# Mutations in an antibody Fv designed against ribosomal protein uL23

The target was uL23, a protein of the large ribosomal subunit of Latilactobacillus sakei subsp. sakei. The site considered here comprised helix, strand and loop residues, including stretches near both ends of the chain.

Target sequence: MEARDVILRPVVTESSMAAMDDKKYTFDVDVRANKTQVRYAIEEIFGVNVKNVNIMNVRGKLKRQGRYAGYTKKRRKAIVTLTADSKEIKIFED

Starting Fv: VH: QVQLVQSGAEVKKPGASVKVSCKASGYVFRFQLINWVRQAPGQGLEWMGEIQPYDGDTYYDEKFQGRVTMTRDTSISTAYMELSRLRSDDTAVYYCARSIIGRRSSMDYWGQGTTVTVSS VL: DIQMTQSPSFLSASVGDRVTITCRASQSISIYLAWYQQKPEKAPKRLILKASKLASGVPSRFSGSGSGTEFTLTISSLQPEDFATYYCQQYYEHPKTFGQGTKLEIK

Binding was never measured, and every structure and outcome described here was computed. Binder residues carry the prefix H: (heavy chain) or L: (light chain), and residues without a prefix belong to the target. Numbering is sequential along each chain. Each variant was made from, and compared with, the best design so far.

## H:Gln52→Glu

Introducing H:Gln52→Glu into the binder increased its predicted affinity. The starting Fv could not be placed reliably on the target, whereas the variant adopted a defined pose in which this CDR-H2 glutamate formed a salt bridge with target Arg9. Glutamate is nearly the same shape as glutamine, so the negative charge was the likely cause. The mutation was kept.

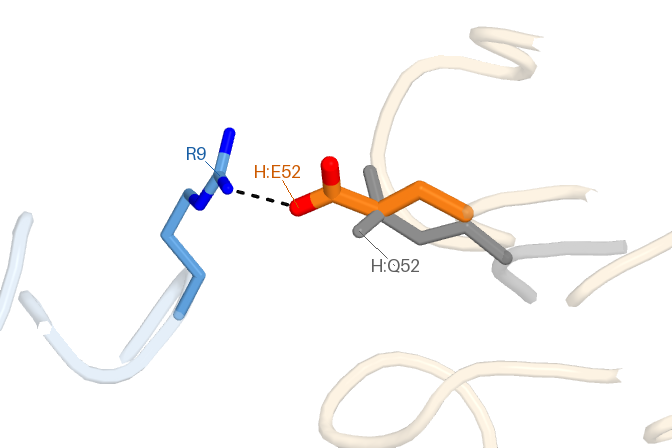
H:Gln52→Glu, with the old side chain in gray, the new one in orange and target Arg9 in blue. Dashes in these pictures mark polar contacts in a single prediction; only those that persist from model to model count as bonds in the text.

## H:Glu52→Tyr + H:Asp57→Tyr

The computed affinity of the H:Glu52→Tyr + H:Asp57→Tyr variant came out behind that of the best design so far. These CDR-H2 carboxylates had formed salt bridges with Arg9 and Lys63, respectively, which neutral tyrosines cannot do. The pose became uncertain, and the pair was discarded.

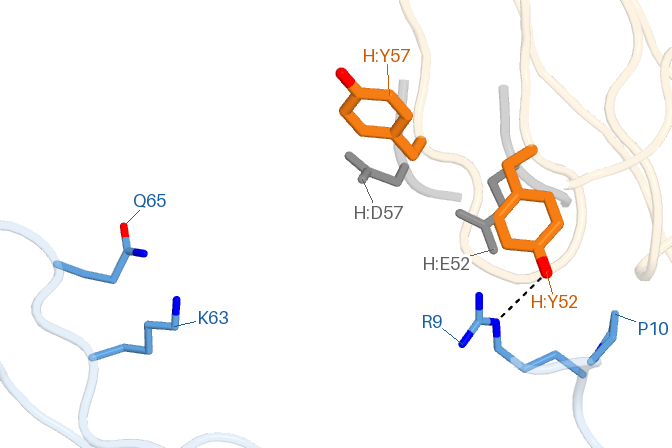
H:Glu52→Tyr + H:Asp57→Tyr with target Arg9, Pro10, Lys63 and Gln65.

## H:Asp57→Tyr + L:Lys53→His

The H:Asp57→Tyr + L:Lys53→His variant was expected to bind less strongly. It replaced the acid paired with Lys63 and a CDR-L2 lysine that only grazed Asp94, and no dependable pose emerged. Both variants containing H:Tyr57 had fared poorly, but neither isolated it. The pair was dropped.

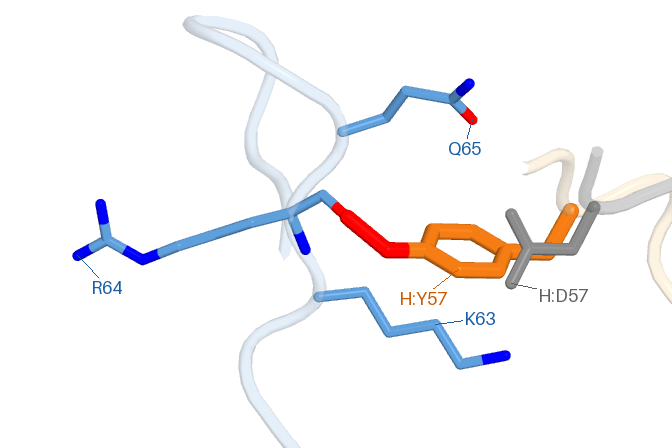
H:Asp57→Tyr with target Lys63, Arg64 and Gln65.

## H:Phe31→Ile

With H:Phe31→Ile, predicted affinity worsened greatly. This CDR-H1 phenylalanine had lain against a largely hydrophobic patch made of Ile7, Leu8, Arg9, Pro10, Phe46 and Ile91. With isoleucine, the complex could no longer be modelled with confidence. A smaller, branched side chain presumably could not cover the surface spanned by the ring, and phenylalanine stayed.

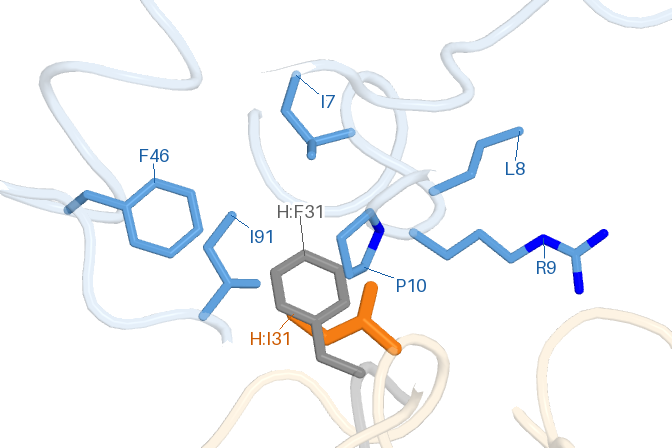
H:Phe31→Ile with target Ile7, Leu8, Arg9, Pro10, Phe46 and Ile91.

## H:Arg30→Gly

Introducing H:Arg30→Gly decreased the modelled affinity. The CDR-H1 arginine had packed against Arg4 and hydrogen-bonded to the backbone of Arg4, Ile7 and Leu8, whereas the variant had no settled pose. Glycine removed the side chain and may also have loosened the loop beside H:Phe31. It was not kept.

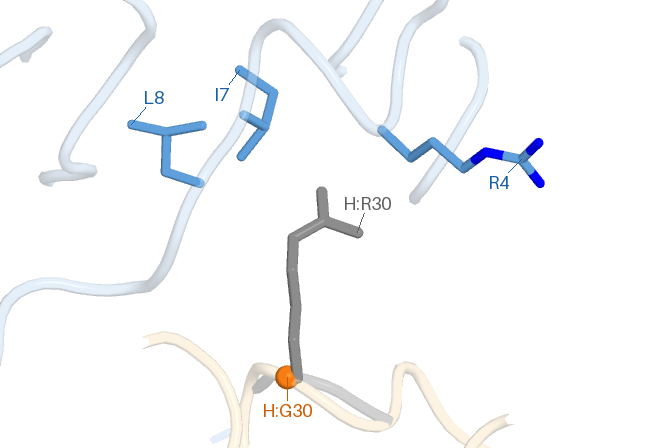
H:Arg30→Gly with target Arg4, Ile7 and Leu8.

## H:Arg30→Thr + L:Ser56→Ala

The predicted affinity of the H:Arg30→Thr + L:Ser56→Ala variant came out ahead, and both mutations were carried forward. The contacts did not explain the gain: threonine only brushed Leu8 and Arg9, H:Asp57 lost its salt bridge with Lys63, and position L:56 in CDR-L2 had no lasting contact before or after. Arginine was evidently dispensable at H:30, which suggested that the trouble with glycine had been flexibility.

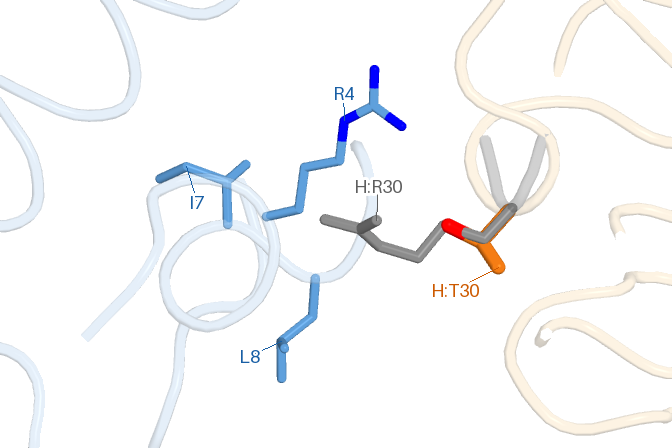
H:Arg30→Thr with target Arg4, Ile7 and Leu8.

## H:Ile100→Arg

The H:Ile100→Arg variant was predicted to bind far more strongly and became the best design so far. Isoleucine at this CDR-H3 position had packed against Phe92 and Glu93, and arginine reached Asp94 as well. H:Ser106 gained hydrogen bonds to Asp94, including a backbone bond, and H:Ile101 gained contact with Arg9. A long, positive side chain plausibly suited the acidic C-terminal tail, although no salt bridge from it was seen.

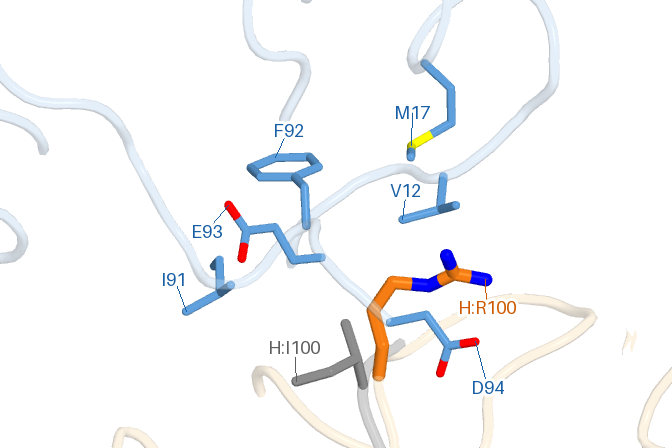
H:Ile100→Arg with target Val12, Met17, Ile91, Phe92, Glu93 and Asp94.

## H:Asp55→Glu

After H:Asp55→Glu, computed affinity worsened. The longer CDR-H2 side chain exchanged a salt bridge with Arg9 for one with Arg75. Meanwhile, H:Ile101 traded Arg9 for Val12, and H:Arg100 lost contact with Asp94. Even with the charge conserved, the extra methylene appeared to shift the interface, and the mutation was rejected.

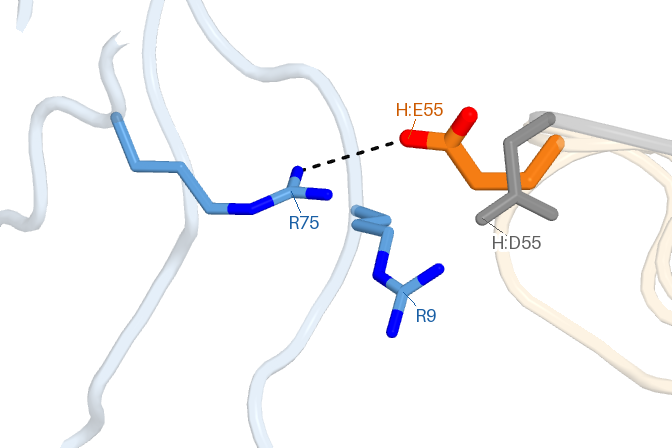
H:Asp55→Glu with target Arg9 and Arg75.

## H:Arg100→Gln + H:Ile101→Val

Introducing H:Arg100→Gln + H:Ile101→Val sharply decreased predicted affinity. Glutamine stayed against Phe92 and bonded to the Glu93 backbone but did not reach Asp94, and the hydrogen bonds of H:Ser106 moved from Asp94 to Glu93. Valine met Val12, Ile91 and Phe92 instead of Arg9 and Pro10, while H:Phe31 lost Ile91. CDR-H3 seemed to have slipped along the tail. Neither mutation was kept.

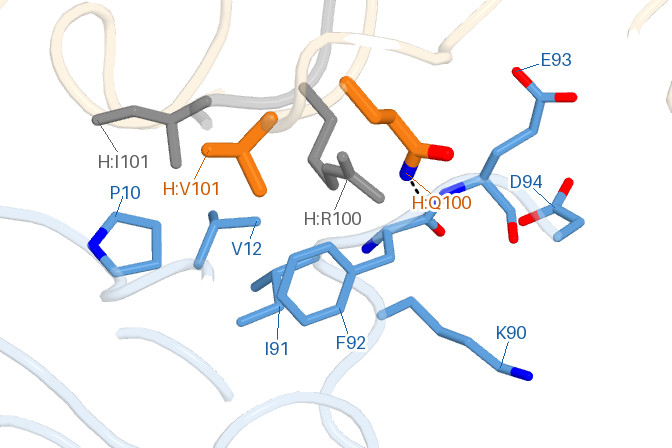
H:Arg100→Gln + H:Ile101→Val with target Pro10, Val12 and Lys90 through Asp94.

## H:Glu52→Gln + H:Arg100→Ile

The modelled affinity of the H:Glu52→Gln + H:Arg100→Ile variant came out far behind. Glutamine scarcely reached Arg9, which lost its salt bridges with both H:52 and H:Asp55. Isoleucine lay against Ile91, Phe92 and Glu93 but missed Asp94. The result agreed with the separate gains from the two charged residues, and both were retained.

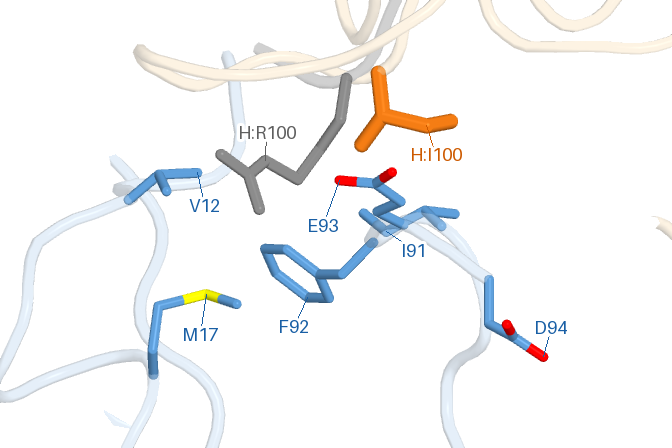
H:Arg100→Ile with target Val12, Met17 and Ile91 through Asp94.

## H:Gln32→Tyr + H:Asp55→Tyr

The H:Gln32→Tyr + H:Asp55→Tyr variant was expected to bind more strongly, and both mutations were adopted. In CDR-H1, H:Tyr32 packed against Ile91, which glutamine had only skimmed. H:Tyr55 gave up the salt bridge with Arg9 but lay against Arg9 and Arg75 and hydrogen-bonded to Asp28. H:Thr30 also gained a bond to the Leu8 backbone, while H:Ile101 left Arg9. Broader aromatic packing may have outweighed the lost ion pair, though neither tyrosine could be credited alone.

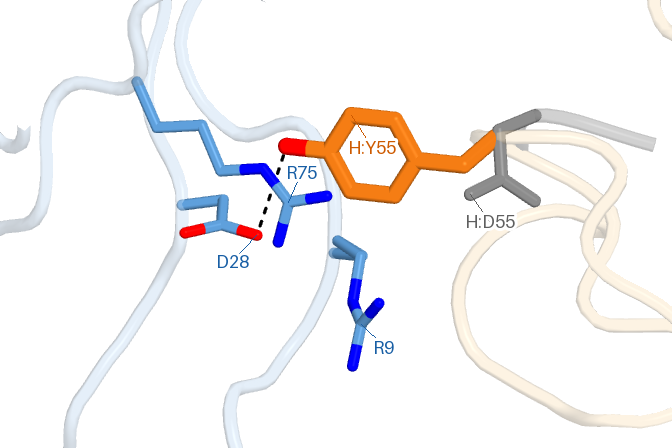
H:Asp55→Tyr with target Arg9, Asp28 and Arg75.

## H:Tyr55→Asp + H:Ile101→Leu

With H:Tyr55→Asp + H:Ile101→Leu, predicted affinity worsened. Aspartate recovered its salt bridge with Arg9 but forfeited Arg75 and Asp28. Leucine kept Pro10 and added Arg9, against which H:Glu52 no longer packed. This was consistent with a preference for tyrosine at H:55, although leucine may have contributed. The pair was discarded.

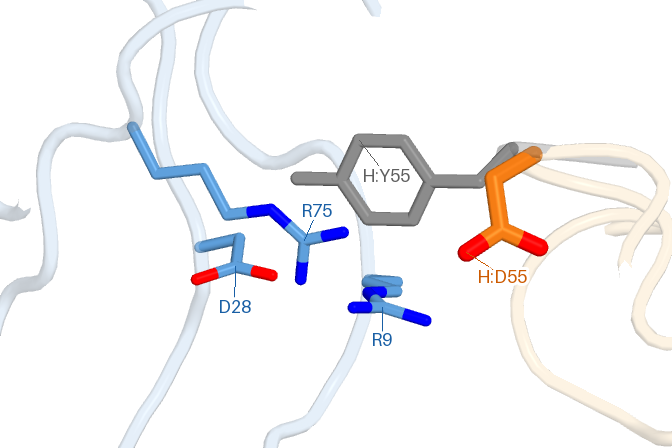
H:Tyr55→Asp with target Arg9, Asp28 and Arg75.

## H:Tyr55→Phe + H:Arg100→Tyr

Introducing H:Tyr55→Phe + H:Arg100→Tyr greatly decreased computed affinity. Phenylalanine preserved the packing against Arg9 and Arg75 but lacked the hydroxyl for Asp28. H:Tyr100 touched Glu93 and Asp94 but lost the arginine's contacts with Val12 and Phe92, along with its charge. New contacts between L:Lys50 and Asp94 did not compensate. Either mutation could have been costly, and both were dropped.

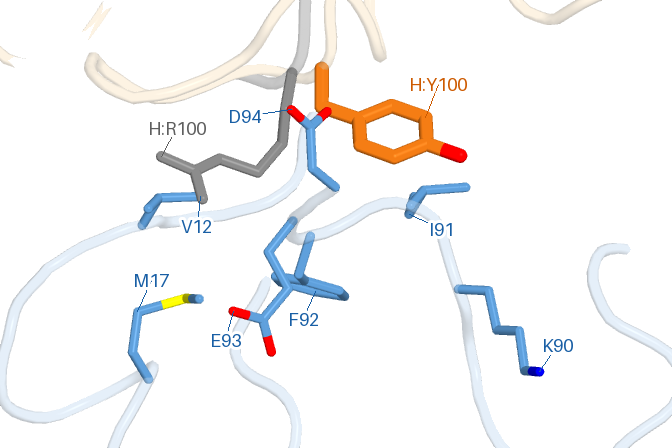
H:Arg100→Tyr with target Val12, Met17 and Lys90 through Asp94.

## H:Arg100→His

The predicted affinity of the H:Arg100→His variant fell far behind. Histidine packed against Ile91, Phe92 and Glu93, leaving Val12 and Asp94. H:Ser106 lost its bonds to Asp94, H:Phe31 lost Ile91, and H:Asp108 came close to the like-charged Asp94, although H:Asp57 regained its salt bridge with Lys63. Shorter and mostly neutral, histidine seemed unable to position the tail as arginine did, and it was rejected.

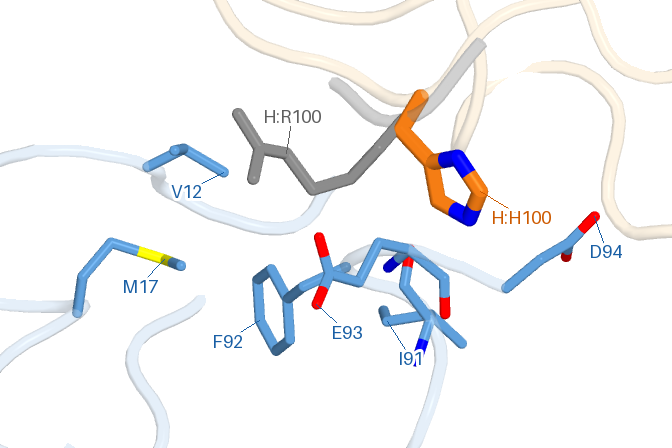
H:Arg100→His with target Val12, Met17 and Ile91 through Asp94.

## L:Leu49→Val

The L:Leu49→Val variant was predicted to bind about as strongly as the best design so far. This framework leucine had packed against Asp94, which the shorter valine only grazed, and H:Arg100 also lost its packing there. Close packing against Asp94 therefore seemed to matter little in itself. Leucine stayed.

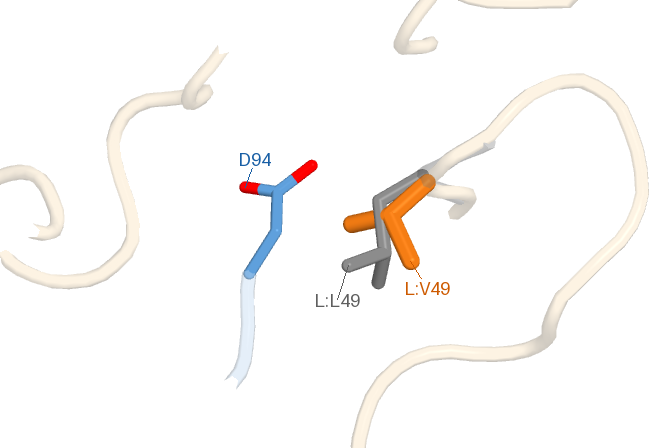
L:Leu49→Val with target Asp94.

## L:Leu49→Met + L:Tyr91→Leu

After L:Leu49→Met + L:Tyr91→Leu, modelled affinity worsened. Methionine still lay against Asp94, but the CDR-L3 tyrosine's hydrogen bond to that residue vanished, and L:Leu91 made no persistent contact. H:Arg100 shifted away from Asp94, gaining Ile91 and the backbone of Lys90 and Glu93. The missing hydrogen bond was a plausible cause, though not an isolated one. Neither mutation was kept.

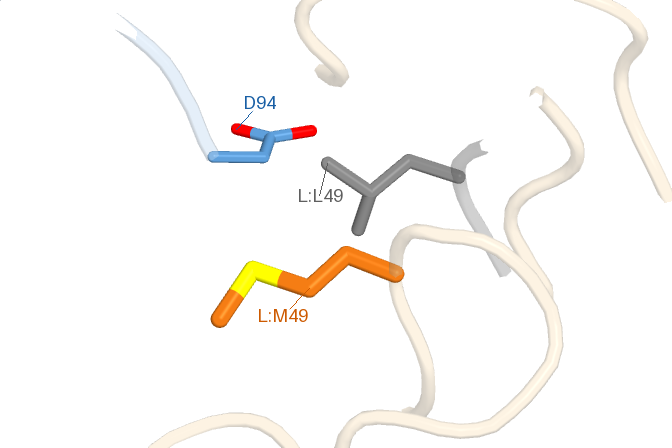
L:Leu49→Met with target Asp94.

## H:Ile101→Val

Introducing H:Ile101→Val left predicted affinity essentially unchanged, and isoleucine was retained. Valine, also hydrophobic and β-branched, preserved the contact with Pro10 and added Val12. This tolerance implied that the large loss with H:Arg100→Gln + H:Ile101→Val had come mainly from replacing arginine.

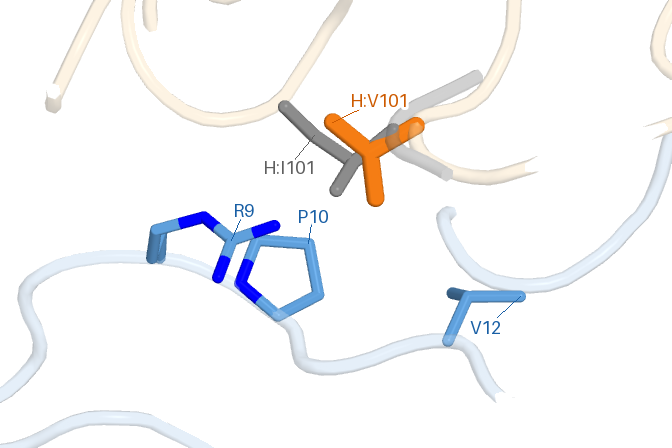
H:Ile101→Val with target Arg9, Pro10 and Val12.

## L:Tyr91→His

The computed affinity of the L:Tyr91→His variant came out behind. Tyrosine had hydrogen-bonded to Asp94, whereas histidine made only glancing contact. Histidine can donate a hydrogen bond, but it was probably too short to do so here, and tyrosine stayed.

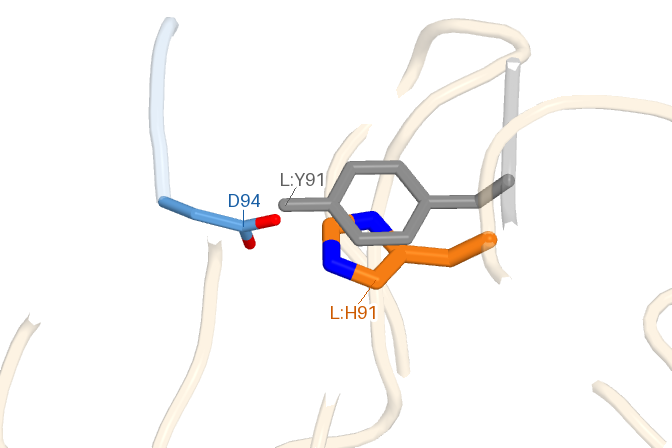
L:Tyr91→His with target Asp94.

## The combined mutations

The best design overall carried H:Arg30→Thr + H:Gln32→Tyr + H:Gln52→Glu + H:Asp55→Tyr + H:Ile100→Arg + L:Ser56→Ala. It was predicted to bind far more strongly than the starting Fv, through a confidently modelled interface.

Final Fv: VH: QVQLVQSGAEVKKPGASVKVSCKASGYVFTFYLINWVRQAPGQGLEWMGEIEPYYGDTYYDEKFQGRVTMTRDTSISTAYMELSRLRSDDTAVYYCARSRIGRRSSMDYWGQGTTVTVSS VL: DIQMTQSPSFLSASVGDRVTITCRASQSISIYLAWYQQKPEKAPKRLILKASKLAAGVPSRFSGSGSGTEFTLTISSLQPEDFATYYCQQYYEHPKTFGQGTKLEIK

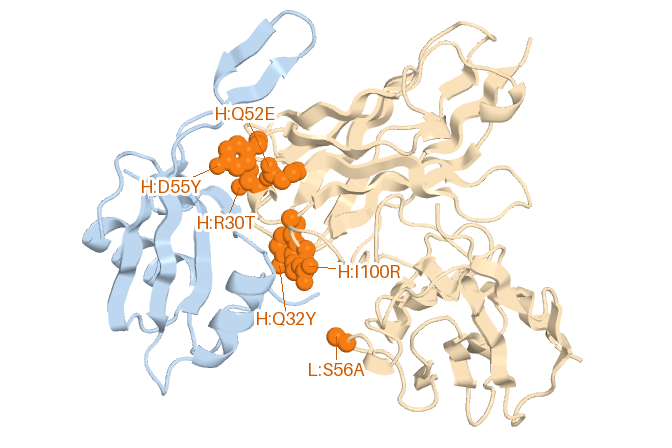
The final complex, with the target in pale blue, the binder in pale orange and the side chains that differ from the start as orange spheres.

## What the predictions favored

Around target Arg9, the predictions favored aromatic packing combined with a well-placed acid. Phenylalanine at H:31 covered the hydrophobic patch, glutamate at H:52 paired with Arg9, and the unmutated H:Tyr54 lay against Leu8 and Arg9. Tyrosines at H:32 and H:55, favored as a pair, extended the packing to Ile91 and Arg75 and added a hydrogen bond to Asp28. Threonine was sufficient at H:30.

At the acidic tail, the predictions strongly favored arginine at H:100, probably for its length and positive charge together. Asp94 was held by hydrogen bonds from L:Tyr91 and H:Ser106 and a salt bridge from L:Arg46, although only the tyrosine was tested by mutation. Positions H:101 and L:49 each tolerated valine.

The changes to avoid were isoleucine at H:31, glycine at H:30, glutamate at H:55, loss of the acid at H:52, shorter side chains at L:91, and every replacement tried for H:Arg100. Tyrosine at H:57 was also suspect, though it was never tested alone.